User: A phenylalanine on a helix of the Sulfobacillus thioesterase sits beside a strand bearing two histidines, and a 67-residue minibinder is modelled against that surface.

Target: MSNSPTQWETVVRWAECDAAGIIYHARVFDWFSEARVSWLAEHALSYYHVLRPQGVELLVKSAHAHFRHALAPGDRVRVTIRLQQITPTRATFHYEGFLWREEWILALEGETDHAFVQGGRAQRLDRRHPDIYQAFCESLEITGGMRSSAQQEAQ

Starting binder: NDYSYTLVLNGPDSTLTVLLEAKNGEITMTIVEEKGGEEKTLTLEELPEEDRKKVEKAMKEFEREVQ

Co-folded model of the target and the binder:
């Protein structure tokens, strides 16, 4: 039905904001994490059912978020995620956060960069877990082929 | 219109968080290291060279977008 990227929605909570009613910047990385859990589940890479039982972790090596609009308690936010890069040792995800103001407007963008870790050590996923690595690669291939703005807007 | 930029760099036993903010055309930078449950504010000069280069690149890009 839809070509849309994996989505995760929230309403900004008072607990996520400072005394002036503006979101703590680092709290959006929790939203990114929730979107990533959803993405993994949708791509046969469920954290709880596939990765963790095999001892595979996605260790965040770096993350960034770029805000274009202030976010405040009660704001409705939709986070989209896509797999941007996959190598035997790294996965990079791209995120966009949209704020509802009678229409969805782009309010933030971000990335997380991950190493594959097992037993506390960085591992080559393609050698250690070739089926998991293949599932990541197949998810990139699908994302890379679906770039039409008109197709996304048709939804 | 960019308002802020947050960069997180995770090391083996510490986390570095850099916050860049633009307010009234003035840019501020805050660097916080968390290590063993303790937080410490750092200057740019106190960073290891690799981290410093990443922060400097982010700072230049942020400045360009704000200007």
């Amino acid at each position: 039905m839809s070509n849309s990227p994996t989505q995760w929605e929230t309403v900004v909570r008072w607990a996520e904001c400072d005394a002036a009613g503006i979101i703590y910047h680092a709290r959006v990385f929790d939203w990114f994490s929730e979107a990533r859990v959803s993405w993994l589940a949708e791509h046969a890479l469920s954290y709880y059912h596939v990765l963790r039982p095999q001892g595979v972790e996605l260790l965040v090596k770096s993350a960034h978020a770029h805000f274009r609009h202030a976010l405040a308690p009660g704001d409705r936010v939709r986070v989209t995620i896509r797999l941007q890069q996959i190598t035997p040792t790294r996965a990079t995800f791209h995120y966009e956060g949209f704020l509802w103001r009678e229409e969805w407007i782009l309010a933030l963008e971000g990335e997380t960069d991950h190493a594959f870790v097992q037993g506390g050590r960085a591992q080559r996923l393609d050698r250690r877990h070739p089926d998991i690595y293949q599932a990541f690669c197949e998810s990139l291939e699908i994302t890379g082929g679906m770039r039409s703005s008109a197709q996304q807007e048709a939804q | 219109n960019d308002y802020s930029y947050t960069l997180v760099l995770n090391g083996p036993d510490s986390t570095l968080t850099v916050l860049l903010e633009a307010k009234n055309g003035e840019i501020t930078m805050t660097i916080v290291e968390e290590k063993g449950g303790e937080e410490k504010t750092l200057t740019l000069e106190e960073l290891p060279e690799e981290d410093r280069k990443k922060v400097e690149k982010a700072m230049k890009e942020f400045e360009r977008e704000v200007q």

How do they meet?

Reply: The binder's first strand pairs with that target strand through backbone hydrogen bonds to Lys61, Ala63, Ala65 and Phe67, and also rests against the phenylalanine, Phe29. All structures and binding effects here are computed, so experiments could show something different. Each variant is compared with the template, the best design so far, beginning with your sequence.

User: What does L7R/N10E do on the first strand?

Reply: Binder Leu7 grazes target Ala63 and His64, while Asn10 hydrogen-bonds to the backbone of target Val60 and Lys61. The variant is expected to be a much weaker binder. It has no reliable pose, and the effects of the two new charges cannot be separated.

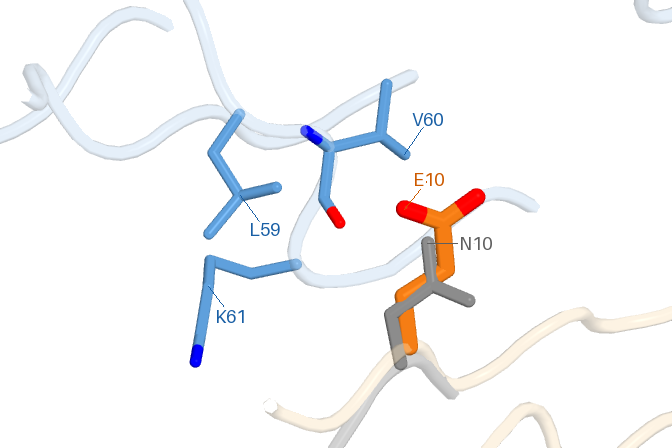
N10E overlaid on the template's pose, with the old side chain gray, the new one orange, and target Leu59, Val60 and Lys61 blue. These views use one predicted model apiece and draw its polar contacts as dashes; the discussion ignores those that don't recur across predictions.

User: And T6R/E65N?

Reply: Binder Thr6 lies against target Phe29 and pairs with the backbone of target Ala65. Glu65, on the binder's helix, hydrogen-bonds to target His66. A much weaker binder is expected, with no dependable placement. Arginine may fit poorly beside the phenylalanine ring, though either swap could be responsible.

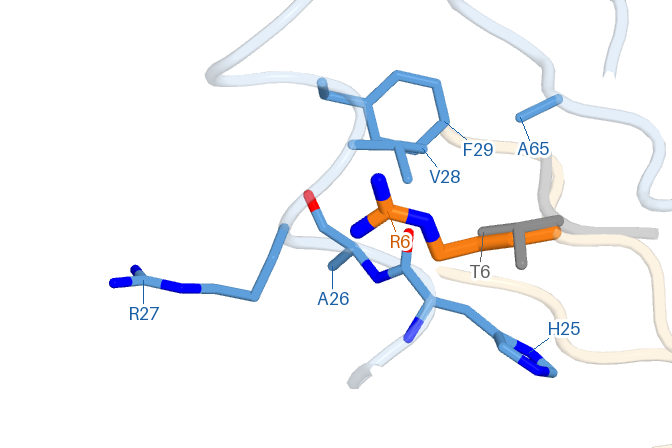
T6R overlaid on the template's pose, near target His25, Ala26, Phe29 and Ala65.

User: What about E65L alone?

Reply: This removes the carboxylate that bonds to target His66, and the result is expected to be a weaker binder. Its contacts are uncertain, so the cause could be either the missing bond or a poor fit for leucine's branched side chain.

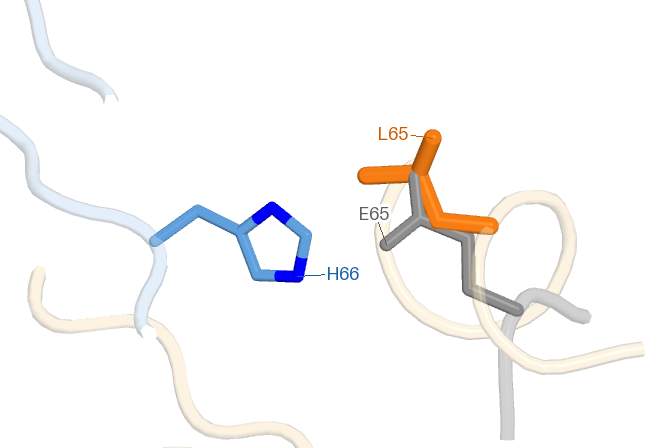
E65L beside target His66.

User: How does L9K fare?

Reply: Leu9, on the binder's first strand, only brushes target Lys61 and Ser62. With lysine there, the design is expected to be a much weaker binder. No clear pose emerges, but a positive charge near target Lys61 may be unfavorable, or the leucine may support the binder's own fold.

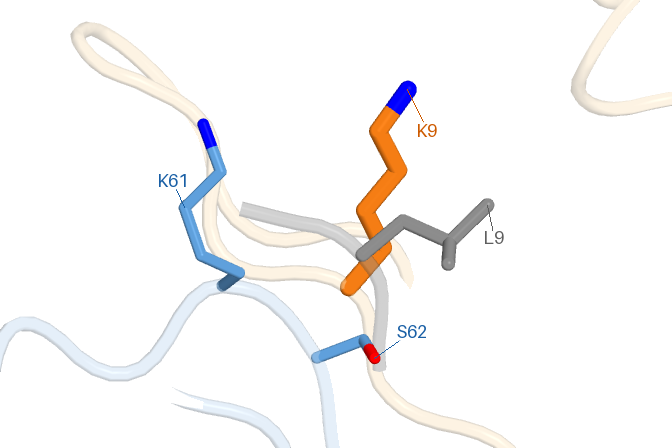
L9K near target Lys61 and Ser62.

User: What happens with Y5Q?

Reply: Binder Tyr5 lies against His64 and His66 on the target strand. Glutamine is expected to make a weaker binder. Its placement is unresolved, but a flexible amide plausibly covers the histidines less well than a flat ring.

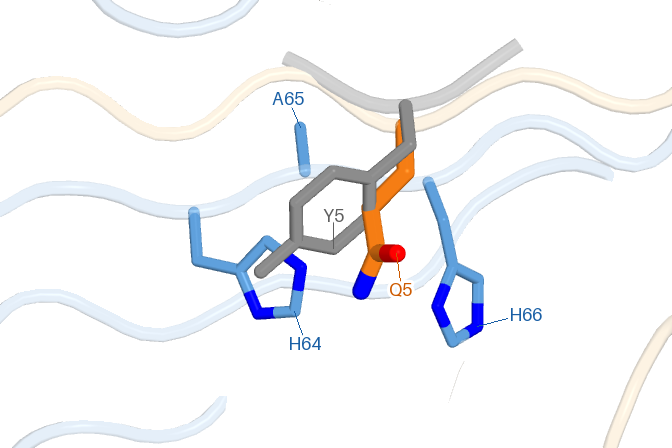
Y5Q beside target His64, Ala65 and His66.

User: And N10M?

Reply: Binder Asn10 bonds to the backbone of target Val60, and both pairs with and leans on Lys61. This variant is expected to bind about as well as the template, which stays. Methionine keeps the backbone pairing and packs against Val60 instead of bonding to it, perhaps an even trade.

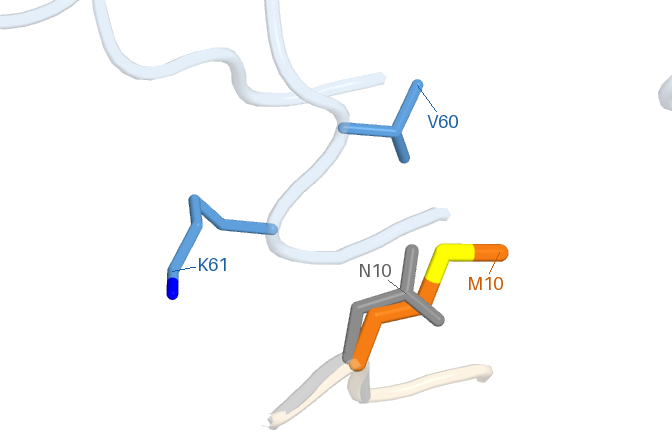
N10M beside target Val60 and Lys61.

User: What does L7Y give?

Reply: Binder Leu7 has only glancing contact with target Ala63 and His64. The tyrosine version is expected to be a much weaker binder, and it lacks a trustworthy pose. Those light contacts do not explain so large a loss.

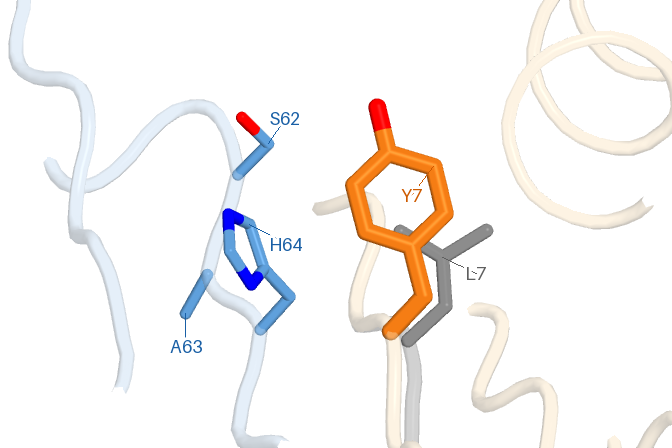
L7Y near target Ser62, Ala63 and His64.

User: How about Y5I?

Reply: The swap replaces the binder ring that rests on target His64 and His66. A weaker binder is expected. There is no settled pose to inspect, but the result suggests that a hydrophobic, strand-favoring side chain is not enough here.

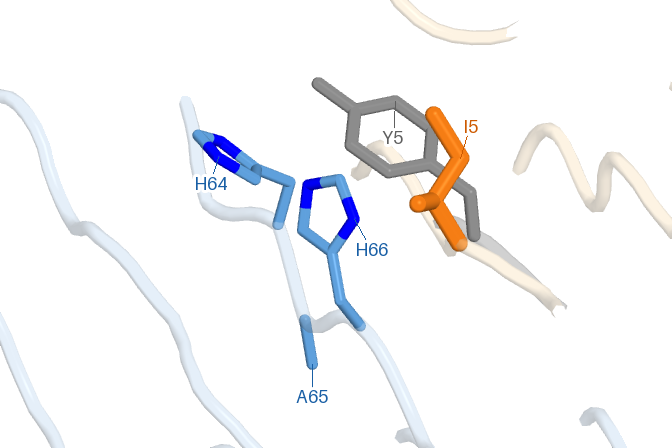
Y5I beside target His64, Ala65 and His66.

User: What about S4G/L7F?

Reply: Binder Ser4 pairs with the backbone of target Phe67, and Leu7 skims target Ala63 and His64. Together the swaps are expected to give a weaker binder, whose position is uncertain. Glycine may loosen the strand, or a ring may suit position 7 poorly, as L7Y suggests.

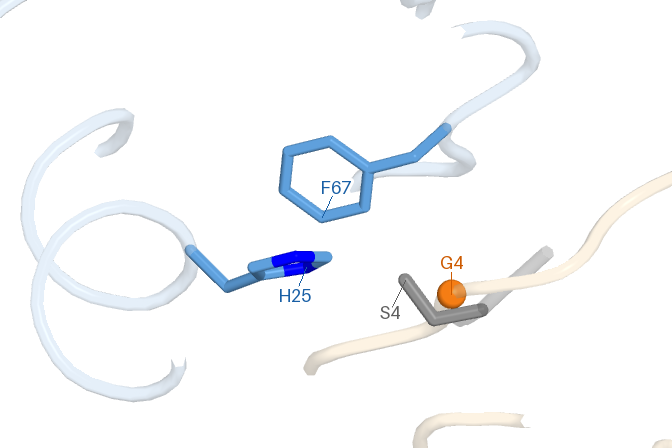
S4G near target His25 and Phe67.

User: And Y5A?

Reply: Binder Tyr5, which spans target His64 and His66, is cut back to a methyl group. This too is expected to be a weaker binder, without a reliable pose. Since glutamine, isoleucine and alanine all fall short, the aromatic ring probably matters.

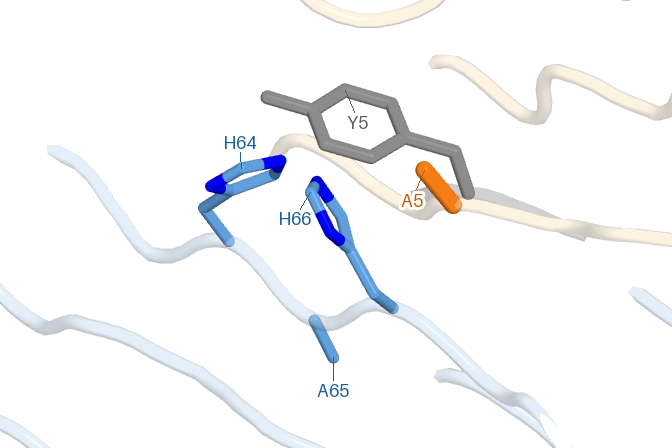
Y5A beside target His64, Ala65 and His66.

User: What does Y5F/L9Q do?

Reply: Binder Tyr5 sits on the same histidines, while Leu9 lightly touches target Lys61 and Ser62. The pair is expected to make a much weaker binder, with unresolved contacts. Phenylalanine keeps the ring, so L9K makes the polar swap at position 9 the likelier cause, although neither swap is isolated.

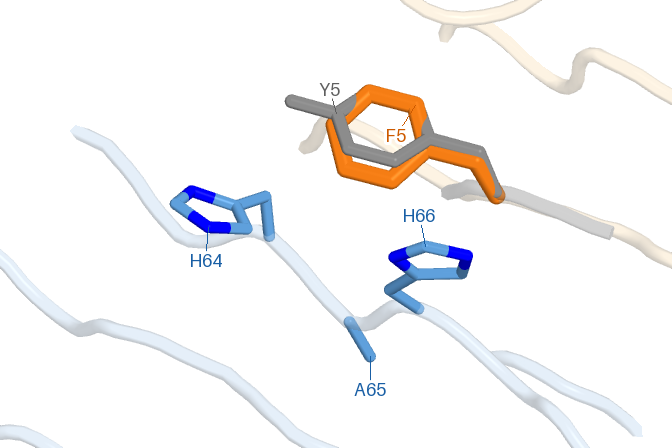
Y5F overlaid on the template's pose, near target His64, Ala65 and His66.

User: How does D2N/Y3W compare?

Reply: Asp2, in a binder loop, grazes target Phe67 and Arg68, and Tyr3 starts the strand against that arginine. An equally strong binder is expected, roughly speaking, so the template stays. Trp3 still rests on Arg68 and Asn2 brushes it, suggesting that one ring can stand in for the other.

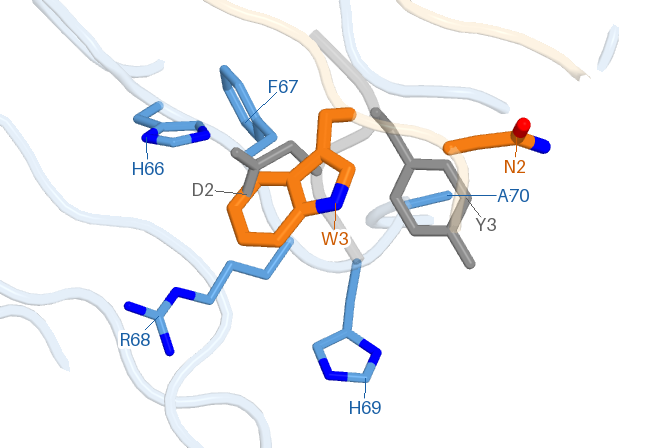
D2N/Y3W beside target His66 through Ala70.

User: And L9D/E65L?

Reply: Binder Leu9 skims target Lys61 and Ser62, and Glu65 bonds to target His66. The variant is expected to be a much weaker binder and cannot be placed with confidence. E65L alone costs less, so aspartate probably adds to the loss. With either charge faring badly at position 9, lost hydrophobicity is a better explanation than repulsion.

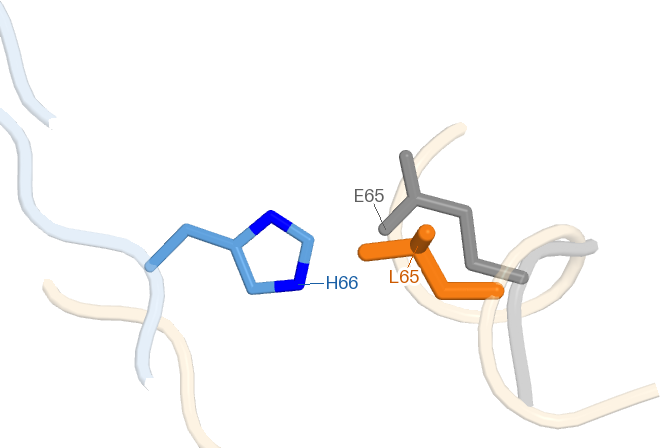
E65L overlaid on the template's pose, beside target His66.

User: What happens with E65A?

Reply: Binder Glu65 again gives up its hydrogen bond to target His66. This variant is expected to be a much stronger binder, and it becomes the template. The alanine makes no lasting target contact, but binder Asp2 gains a salt bridge to target Arg68, and Tyr3 gains packing against target Phe67 and Ala70. A small side chain may let the start of the strand settle in a way that leucine does not.

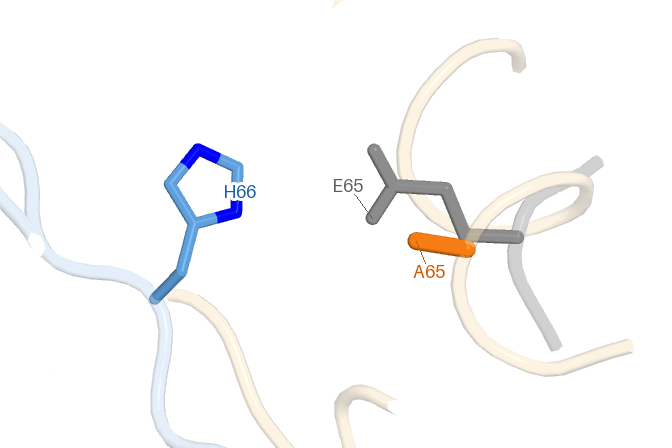
E65A beside target His66.

User: What does Y3E do on that template?

Reply: Binder Tyr3 now pairs with the backbone of target Phe67 and lies along Phe67, Arg68, His69 and Ala70. Glutamate is expected to give a stronger binder, and the swap is carried forward. Glu3 hydrogen-bonds to target His66 and rests against Arg68. Binder Tyr5 gains a hydrogen bond to target His64 and binder Phe62 meets His66, while binder Asp2 loses its contacts with His66 and Arg68. An acid probably suits this histidine and arginine patch, taking over from Asp2.

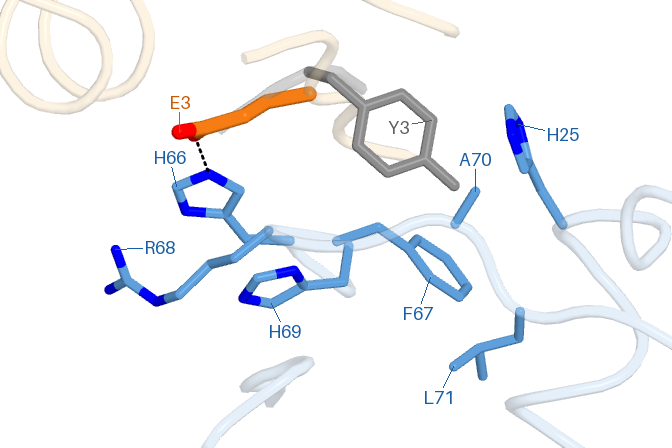
Y3E among target residues including His66, Phe67, Arg68 and Ala70.

User: How about E21D?

Reply: Glu21, on the binder's second strand, just reaches target His25. Shortening it by one carbon is expected to make a much weaker binder, with no dependable pose. That faint contact does not account for the loss, though aspartate's lower preference for strands might contribute.

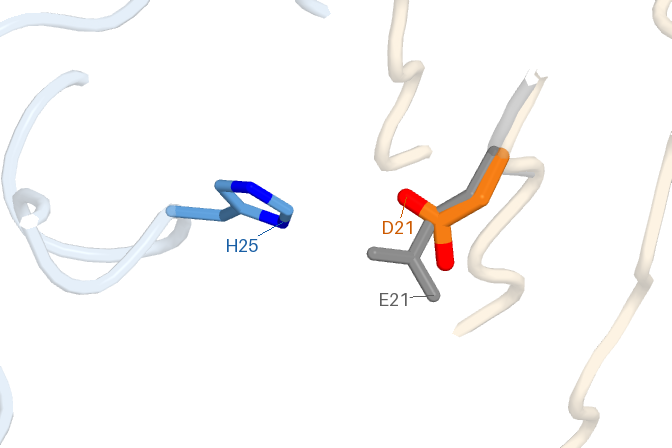
E21D overlaid on the template's pose, near target His25.

User: And T6I/A65E?

Reply: Binder Thr6 touches target Phe29 and pairs with target Ala65, while the binder's own Ala65 hardly reaches target His66. The variant is expected to be a stronger binder and becomes the template. Ile6 keeps the backbone pairing and nestles against target His25, Ala26, Phe29 and Ala65. The restored Glu65 bonds to and packs against target His66, and forms a salt bridge with Arg68. Binder Tyr5, Thr17 and Leu19 also gain contact with target Ala65, Ile22 and Gly21, respectively. Isoleucine plausibly fills the space between the target's helix and strand better than threonine, but neither swap can take the credit alone.

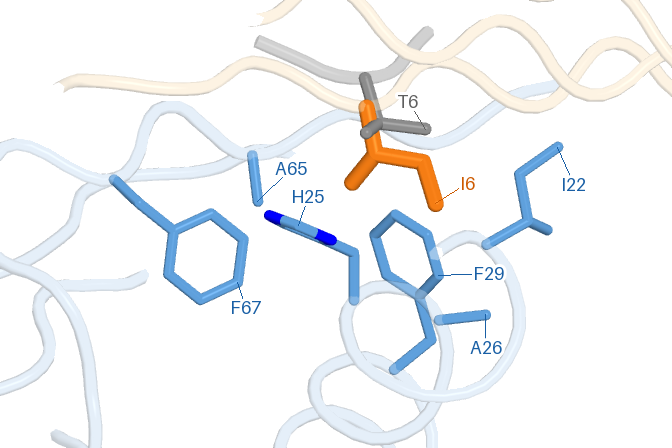
T6I among target Ile22, His25, Ala26, Phe29, Ala65 and Phe67.

User: Which design is best overall?

Reply: That last template, which is expected to be a much stronger binder than the start. It differs by Y3E/T6I, since position 65 has returned to glutamate.

Final binder: NDESYILVLNGPDSTLTVLLEAKNGEITMTIVEEKGGEEKTLTLEELPEEDRKKVEKAMKEFEREVQ

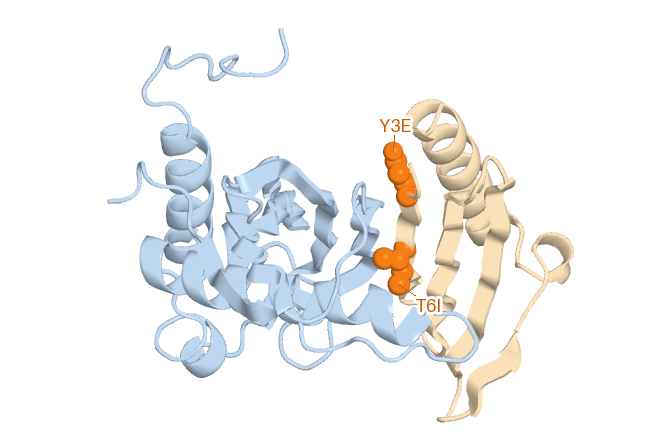
The whole final complex, with the target pale blue, the binder pale orange and the Y3E/T6I side chains as orange spheres.

User: So what does this target want from a binder?

Reply: The predictions favor a strand whose positions 4, 6, 8 and 10 pair with the backbone of target Phe67, Ala65, Ala63 and Lys61. On one face, hydrophobic binder Ile6 and Val8 cover target Phe29, while Thr17, Leu19 and Val32 from neighboring strands meet target Ile22. On the other, they favor tyrosine at binder position 5, across target His64 and His66, and glutamate at position 3, by His66 and Arg68.

Binder position 10 accepts asparagine or methionine. Position 65 may depend on context: alanine is strongly favored in the starting design, glutamate appears in the best one, and leucine is disfavored.

The predictions argue against losing the ring at position 5, putting rings or arginine at 7, making 9 polar or charged, and shortening Glu21. Binder Leu7, Leu9 and Glu21 scarcely touch the target before their swaps, so light contact does not mean that a position is free to change.